The target was a TfoX/Sxy family DNA transformation protein from Alphaproteobacteria, or possibly one domain of it. The binding site was a largely hydrophobic helical surface, bordered by acidic residues and a loop near the N-terminus.

Target sequence: MSSVDPMPLGAHLNPDDPVDSVRYLGPKSKRELNELNIMTVADLVNYGVIDAFLAVKAAGHPVTLNFLWAMFAGLMDLDFHKIPKEFKDAVKSELKSDGKVDNPSTD

Starting design, a 91-residue minibinder: PSEEGKQKVLKELEEARKEAKKLLAKAKSGASIYKALIKFLDEQKELIEKGEADYKEFYQTLQNYALSFSKPKQKRLVKALYKLLQAIKEA

In silico complex, binder last:
């Protein structure tokens, strides 16, 4: 009953951990996310990985799609090269159709 | 995986698919991601029925989708995806 697992995070991550506990996220990423009041792992998941990427970009910070993939993979504690191509293509297509990212990087 | 674990996964897969289709039918944004998820779930269902599914890769790919949805209107899908993830883990 009380042992339900609510978030599909990497084994070493807890929802209350600071956001720079996430693999691939360093001091720059922490600062940019903290500006949005995204302080913890749970804050990032609840804000939404895609929305966080767009908000950091809209704030004027130089970010690429690699930052987006880093957040997905880091939350799962997986190699970001293992994110499935079909998933990445769907996300890129969504970003392009909304006019948020013109001709996004394929990386 | 046991036959009971397999049937549990298939049940939760269908529930997640239904929620994704509801969102796709109403979508102004996110349609590409819902379509990809539905296609992925259909492919995994077929692999499970053939006894060819890689449950570790199914789990890991599904984690990406589960982490991509955060809007209030997506809460039912996220809940269904979490139940599916748990069923895969237990299978």
């Amino acid at each position: 009953m009380s042992s339900v697992d609510p978030m599909p995070l990497g084994a070493h991550l807890n929802p209350d951990d600071p956001v720079d506990s996430v693999r691939y996220l360093g001091p720059k990423s922490k600062r940019e996310l903290n500006e949005l009041n995204i302080m913890t792992v749970a804050d990032l998941v609840n804000y939404g990985v895609i929305d966080a990427f767009l908000a950091v970009k809209a704030a004027g910070h130089p970010v690429t799609l690699n930052f987006l993939w880093a957040m997905f993979a880091g939350l799962m504690d997986l190699d970001f090269h293992k994110i499935p191509k079909e998933f990445k293509d769907a996300v890129k297509s969504e970003l392009k159709s909304d006019g948020k990212v013109d001709n996004p990087s394929t990386d | 995986p046991s036959e009971e674990g397999k049937q549990k996964v298939l049940k939760e897969l269908e529930e997640a698919r239904k929620e994704a289709k509801k969102l796709l039918a109403k979508a102004k944004s996110g349609a590409s991601i819902y379509k990809a998820l539905i296609k992925f779930l259909d492919e995994q269902k077929e692999l499970i029925e053939k006894g060819e599914a890689d449950y570790k890769e199914f789990y890991q790919t599904l984690q990406n989708y589960a982490l991509s949805f955060s809007k209030p209107k997506q809460k039912r899908l996220v809940k269904a995806l979490y139940k599916l993830l748990q069923a895969i883990k237990e299978a």

All structures and binding effects described here were computed, and none was measured in the laboratory.

The binder's third helix lay across target F72, M76 and F87, its second met target A90, V91 and E94, and its fourth covered target P6, M7 and P8. Each variant was a binder substitution made in the reference, the best design up to that point.

## Variant 1: E43D

E43D shortened an acidic side chain in helix 2 that had no steady contact with the target. Predicted affinity stayed about level, and the reference was kept. The aspartate found no partner either, so retaining the charge at a shorter reach probably changed little.

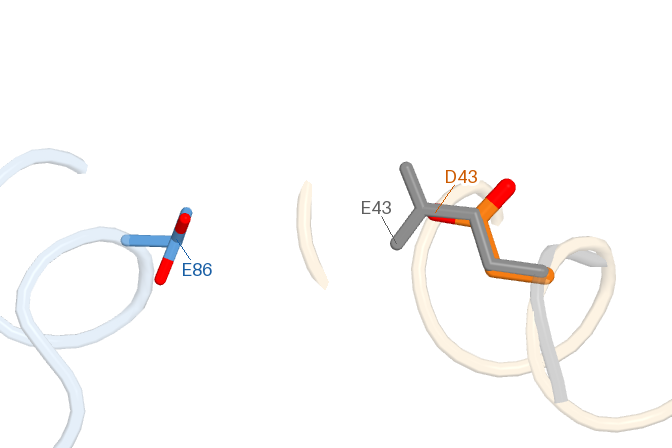
E43D near target E86, with the old side chain gray, the new one orange and target residues blue. The close-ups each come from a single predicted structure, whose polar contacts are dashed; the discussion ignores those that don't recur across predictions.

## Variant 2: N64L

N64L replaced a helix 3 asparagine that rested against target M76 and F87. The modelled interaction was strengthened, and this variant became the reference. Leucine kept both contacts and added target F72, with I83 and P84 at the margin. A hydrocarbon side chain probably suited this greasy patch better than an amide, which costs energy to strip of water. Farther away, binder S32 traded its hydrogen bond to target S93 for bonds to the backbone of A90 and E94.

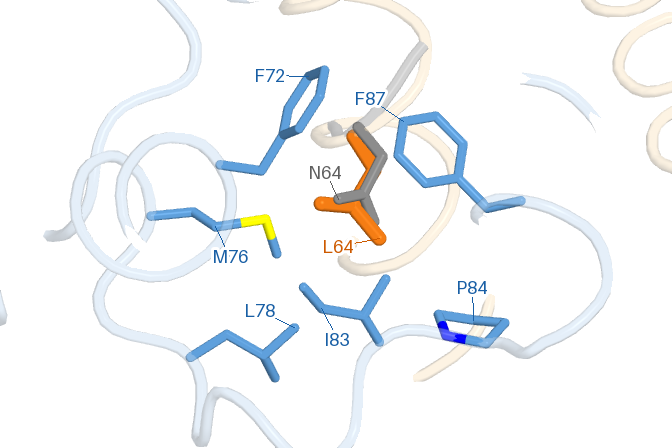
N64L among target F72, M76, I83, P84 and F87.

## Variant 3: Y65M

Y65M exchanged the neighboring tyrosine, which lay against target F87, for methionine. This greatly weakened predicted binding and was dropped. Methionine still reached F87, but binder S32 lost its side-chain hydrogen bonds and binder I33 left target V91. The rigid ring may have both fitted F87 and braced helix 2, although these modest shifts do not fully explain so large a loss.

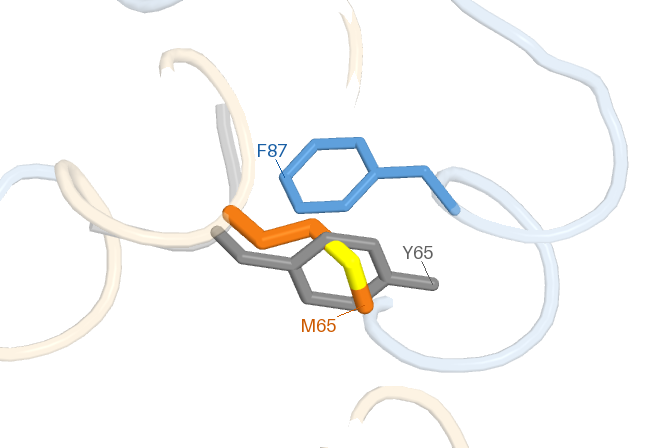
Y65M beside target F87.

## Variant 4: L67F

L67F enlarged a helix 3 leucine surrounded by target P8, V45, F72 and L75. Computed affinity rose, and the reference now carried N64L/L67F. Phenylalanine retained those partners, reached target L9 and made a backbone-to-backbone hydrogen bond with target V49. Binder S70 also gained a hydrogen bond to target D51. The ring probably filled this hydrophobic pocket more completely.

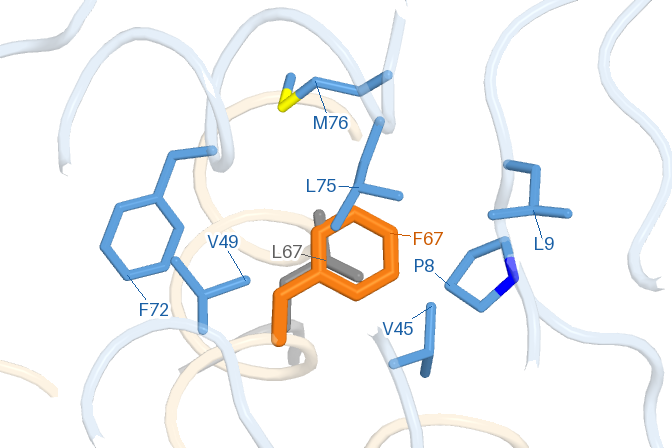
L67F with target P8, L9, V45, V49, F72 and L75.

## Variant 5: K83Y

K83Y replaced a helix 4 lysine that only grazed target D5. Predicted binding resembled that of the reference, which stayed in place. Tyrosine made no lasting contact, suggesting that the lysine's charge had contributed little at this exposed edge.

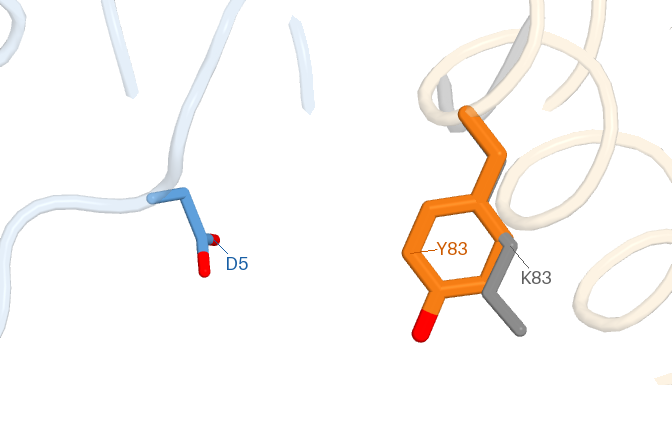
K83Y near target D5.

## Variant 6: L64K

L64K put lysine where leucine sat against target F72, M76 and F87. The effect was a steep fall in predicted binding, and leucine was retained. No reliable bound arrangement emerged, so the lysine's contacts could not be read. Burying a charge among these nonpolar side chains was the likely problem.

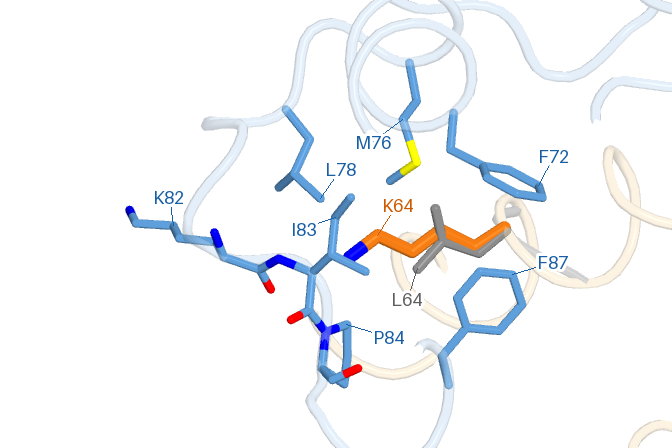
L64K laid onto the earlier design's pose, among target F72, M76 and F87.

## Variant 7: F67H

F67H introduced a smaller, more polar ring in place of the phenylalanine that contacted target P8, L9, V45, F72 and L75. Predicted affinity fell, and the reference stood. Histidine kept most of the packing and hydrogen-bonded to the backbone of target P8, but lost L9 and the backbone bond to V49. The new bond apparently could not repay poorer filling and the burial of polar nitrogens.

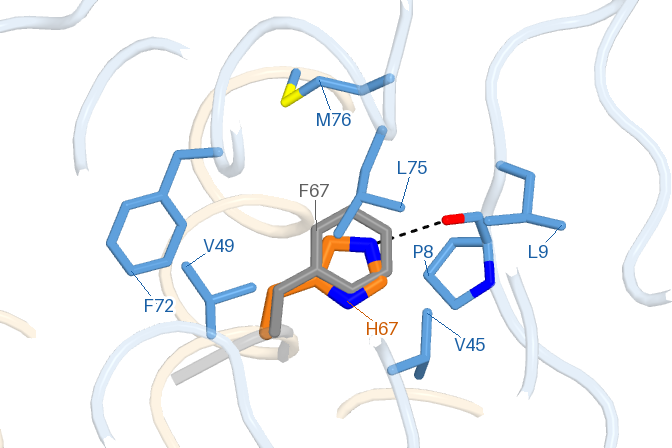
F67H with target P8, L9, V45, V49, F72 and L75.

## Variant 8: Y82A

Y82A removed the helix 4 ring that lay along target D5, P6, M7 and P8. The modelled interaction was weakened, so tyrosine stayed. Alanine only brushed D5. Binder A66 and F67 picked up target M7, but F67 lost P8 and binder S70 lost its bond to target D51. The tyrosine probably provided a broad platform for the target's N-terminal loop.

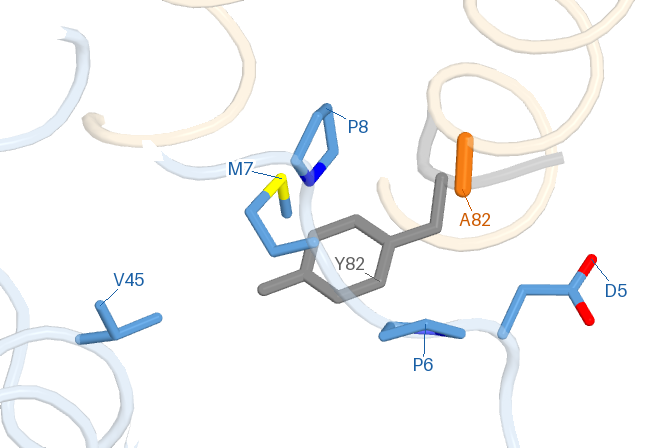
Y82A beside target D5, P6, M7 and P8.

## Variant 9: Q63D

Q63D changed a helix 3 glutamine that hydrogen-bonded to the backbone of target P8 and leaned on M76. This reduced predicted binding and was not carried forward. Aspartate touched both residues without making the bond, and binder S70 lost its bonds to target Y47 and D51. Proline's backbone offers only an acceptor, so replacing an amide donor with a carboxylate probably left two unsatisfied groups close together.

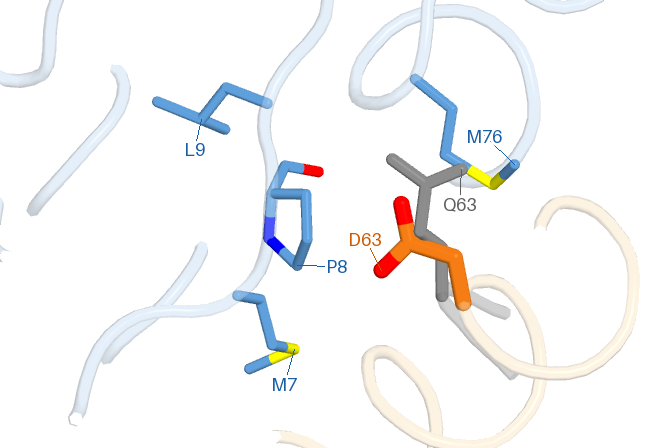
Q63D near target P8 and M76.

## Variant 10: Y82K

Y82K substituted a long, charged chain for the tyrosine covering target D5 through P8. Computed affinity went down, and the reference was unchanged. Lysine hydrogen-bonded to the D5 backbone and still contacted D5, P6 and M7, but missed P8. As with alanine, binder F67 also lost target P8, and binder S70 lost target D51. Both results suggested that the ring helped seat the loop in a way that length alone could not.

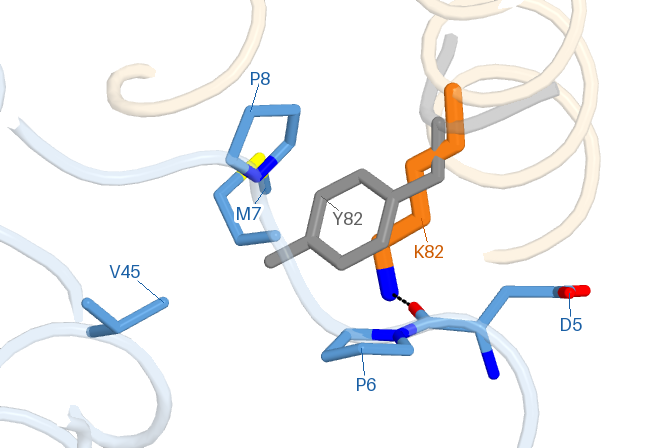
Y82K beside target D5, P6, M7 and P8.

## Variant 11: G30H

G30H added a side chain to a loop glycine that made only glancing contact with target E94. Predicted binding was comparable to that of the reference, so glycine remained. Histidine lay against E94 and formed a hydrogen bond to it through the binder backbone. Such contacts at the rim probably gained little over contact with water.

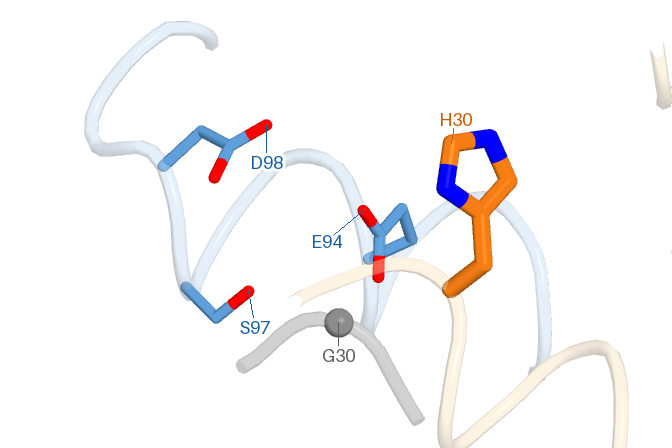
G30H near target E94, S97 and D98.

## Variant 12: L64Y

L64Y placed a larger, aromatic residue at the leucine contacting target F72, M76 and F87. In effect it left predicted binding as it was, and leucine was kept. Tyrosine extended to target A73, L78, I83 and P84, while binder Q60 lost target M76, binder S68 lost target F72, and binder S70 lost target D51. The patch evidently had room for a ring, but those losses may have offset the wider coverage.

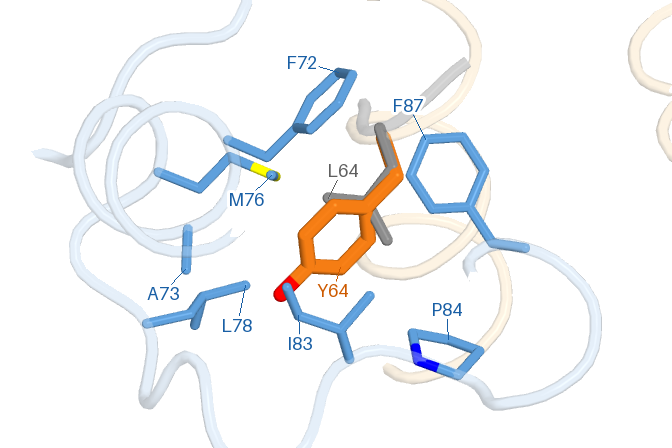
L64Y among target F72, A73, M76, L78, I83, P84 and F87.

## Variant 13: F67Y

F67Y added a hydroxyl to the ring enclosed by target P8, L9, V45, F72 and L75. Predicted affinity was near parity, and the reference held. Tyrosine hydrogen-bonded to the backbone of target P8 and L75, kept the backbone bond to V49, and packed against M76 instead of P8 and L9. Unlike histidine, it preserved a full six-membered ring, and its new bonds may have just paid for burying the hydroxyl.

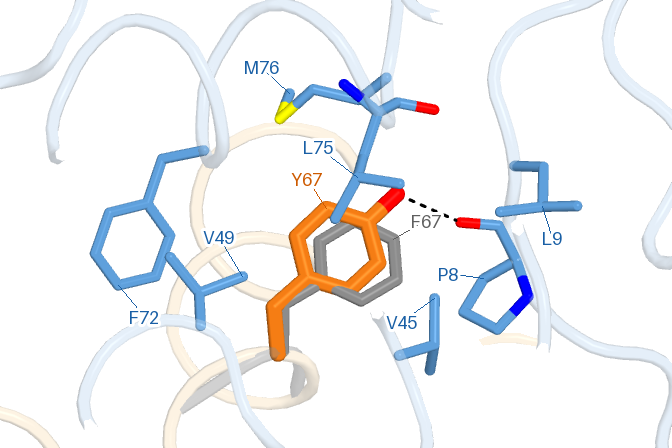
F67Y with target P8, L9, V49, F72, L75 and M76.

## Variant 14: A31D

A31D put an acid on helix 2, where alanine scarcely reached target E94. The modelled interaction was preserved, and the substitution was not adopted. Aspartate remained just as peripheral, probably too exposed to solvent for the like charges to matter.

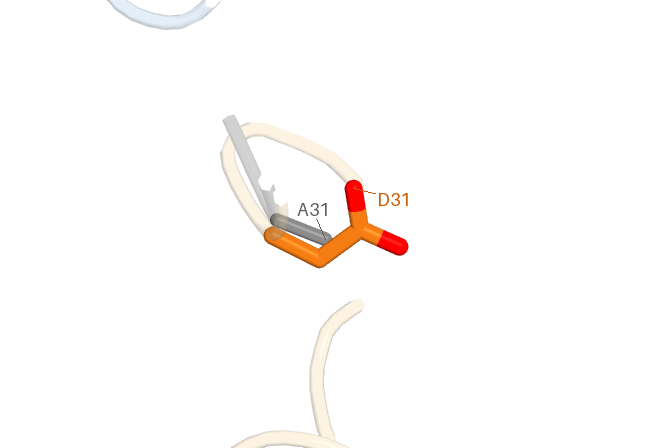
A31D, with no target residue close enough to be drawn.

## Variant 15: K39R

K39R swapped a helix 2 lysine, salt-bridged to target E86, for arginine. This left predicted binding essentially unchanged, and lysine stayed. Arginine held no steady contact, which suggested that the original salt bridge had been worth little.

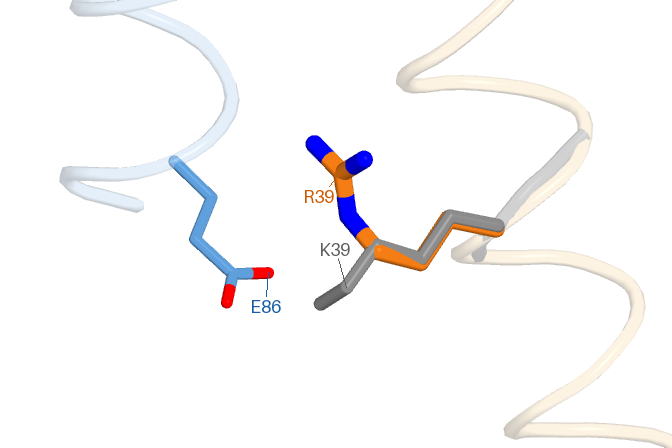
K39R near target E86.

## Variant 16: G30K

G30K introduced a positive charge at the loop glycine skimming target E94. Computed affinity was flat, and the reference was retained. Lysine only brushed target E94 and S97, without forming a salt bridge. Together with the histidine result, this pointed to a tolerant position with little to offer.

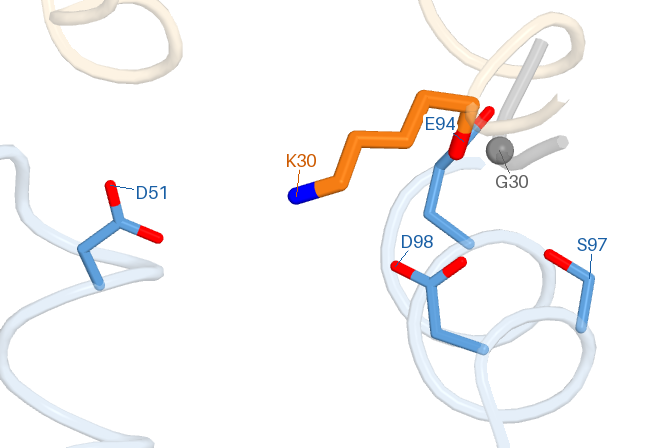
G30K near target E94, S97 and D98.

## Variant 17: I33V

I33V trimmed one carbon from a helix 2 isoleucine nestled against target A90, V91 and E94. Predicted binding roughly matched that of the reference, which was kept. Valine maintained the same contacts, so a smaller branched hydrophobic side chain seemed sufficient.

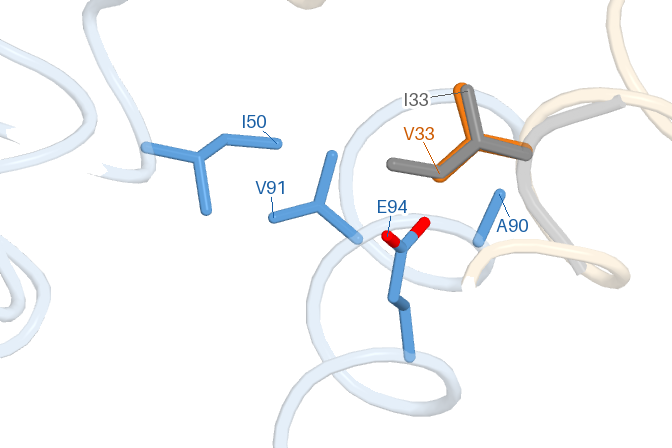
I33V against target A90, V91 and E94.

## Variant 18: F67S

F67S put a small polar residue in place of the ring packed among target P8, L9, V45, F72 and L75. The result was a sharp drop in predicted binding, and phenylalanine stayed. Serine merely grazed target M7, V49, F72 and M76. Binder Q60 and L64 also lost target M76, and binder S70 lost its bond to the target Y47 backbone. Emptying the pocket probably removed an anchor and unsettled the surrounding interface.

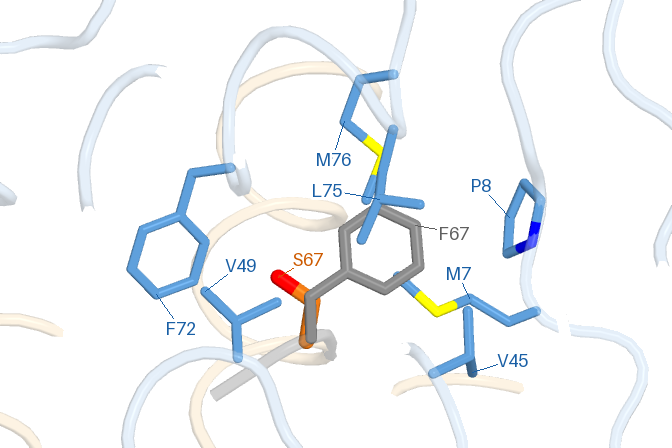
F67S with target M7, P8, V45, V49, F72, L75 and M76.

## Variant 19: S32A

S32A removed a helix 2 hydroxyl that hydrogen-bonded to the backbone of target A90 and E94. Predicted affinity was about the same, and serine was kept. Alanine made only light contact with target A90 and S93. The lost bonds had probably been exposed enough for water to replace them cheaply.

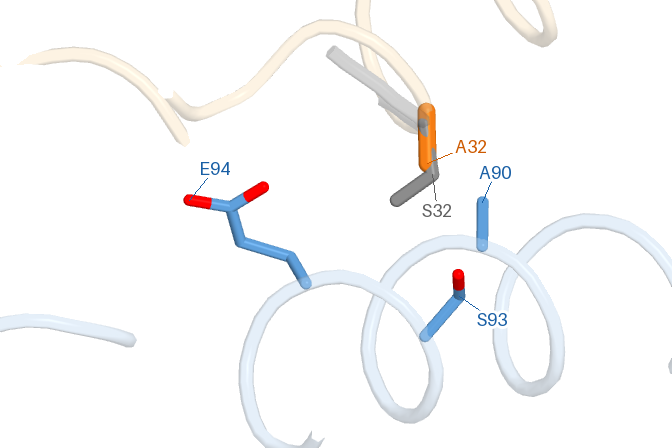
S32A near target A90, S93 and E94.

## The final design

The best design carried N64L/L67F. It had a confidently modelled interface and was predicted to bind better than the starting design.

Final sequence: PSEEGKQKVLKELEEARKEAKKLLAKAKSGASIYKALIKFLDEQKELIEKGEADYKEFYQTLQLYAFSFSKPKQKRLVKALYKLLQAIKEA

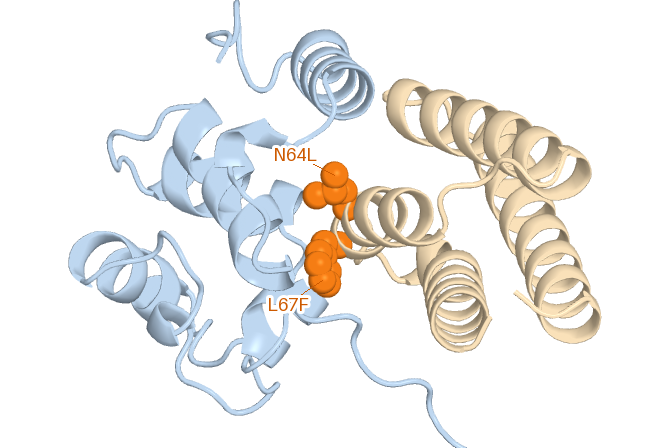
The final complex, with the target pale blue, the binder pale orange and the substituted side chains L64 and F67 as orange spheres.

## What this target wants

The predictions favored a hydrophobic core on binder helix 3. Position 67 did best with phenylalanine or tyrosine in the pocket around target V45, F72 and L75; leucine and histidine were weaker, and serine far weaker. Position 64 suited leucine or tyrosine against target F72, M76 and F87, ahead of asparagine and far ahead of lysine.

Around that core, the predictions favored keeping binder Y65 against target F87, binder Y82 along the target's N-terminal loop, and binder Q63 as a hydrogen-bond donor to the target P8 backbone. Binder position 33 accepted isoleucine or valine, and the substitutions tried at 30, 31, 32, 39, 43 and 83 made little difference.

The changes to avoid, by these predictions, were a buried charge at 64, a small or more polar replacement for the six-membered ring at 67, an acid at 63, and loss of the ring at 65 or 82. Adding contacts at the rim brought no predicted gain, whereas better hydrophobic packing in the core did.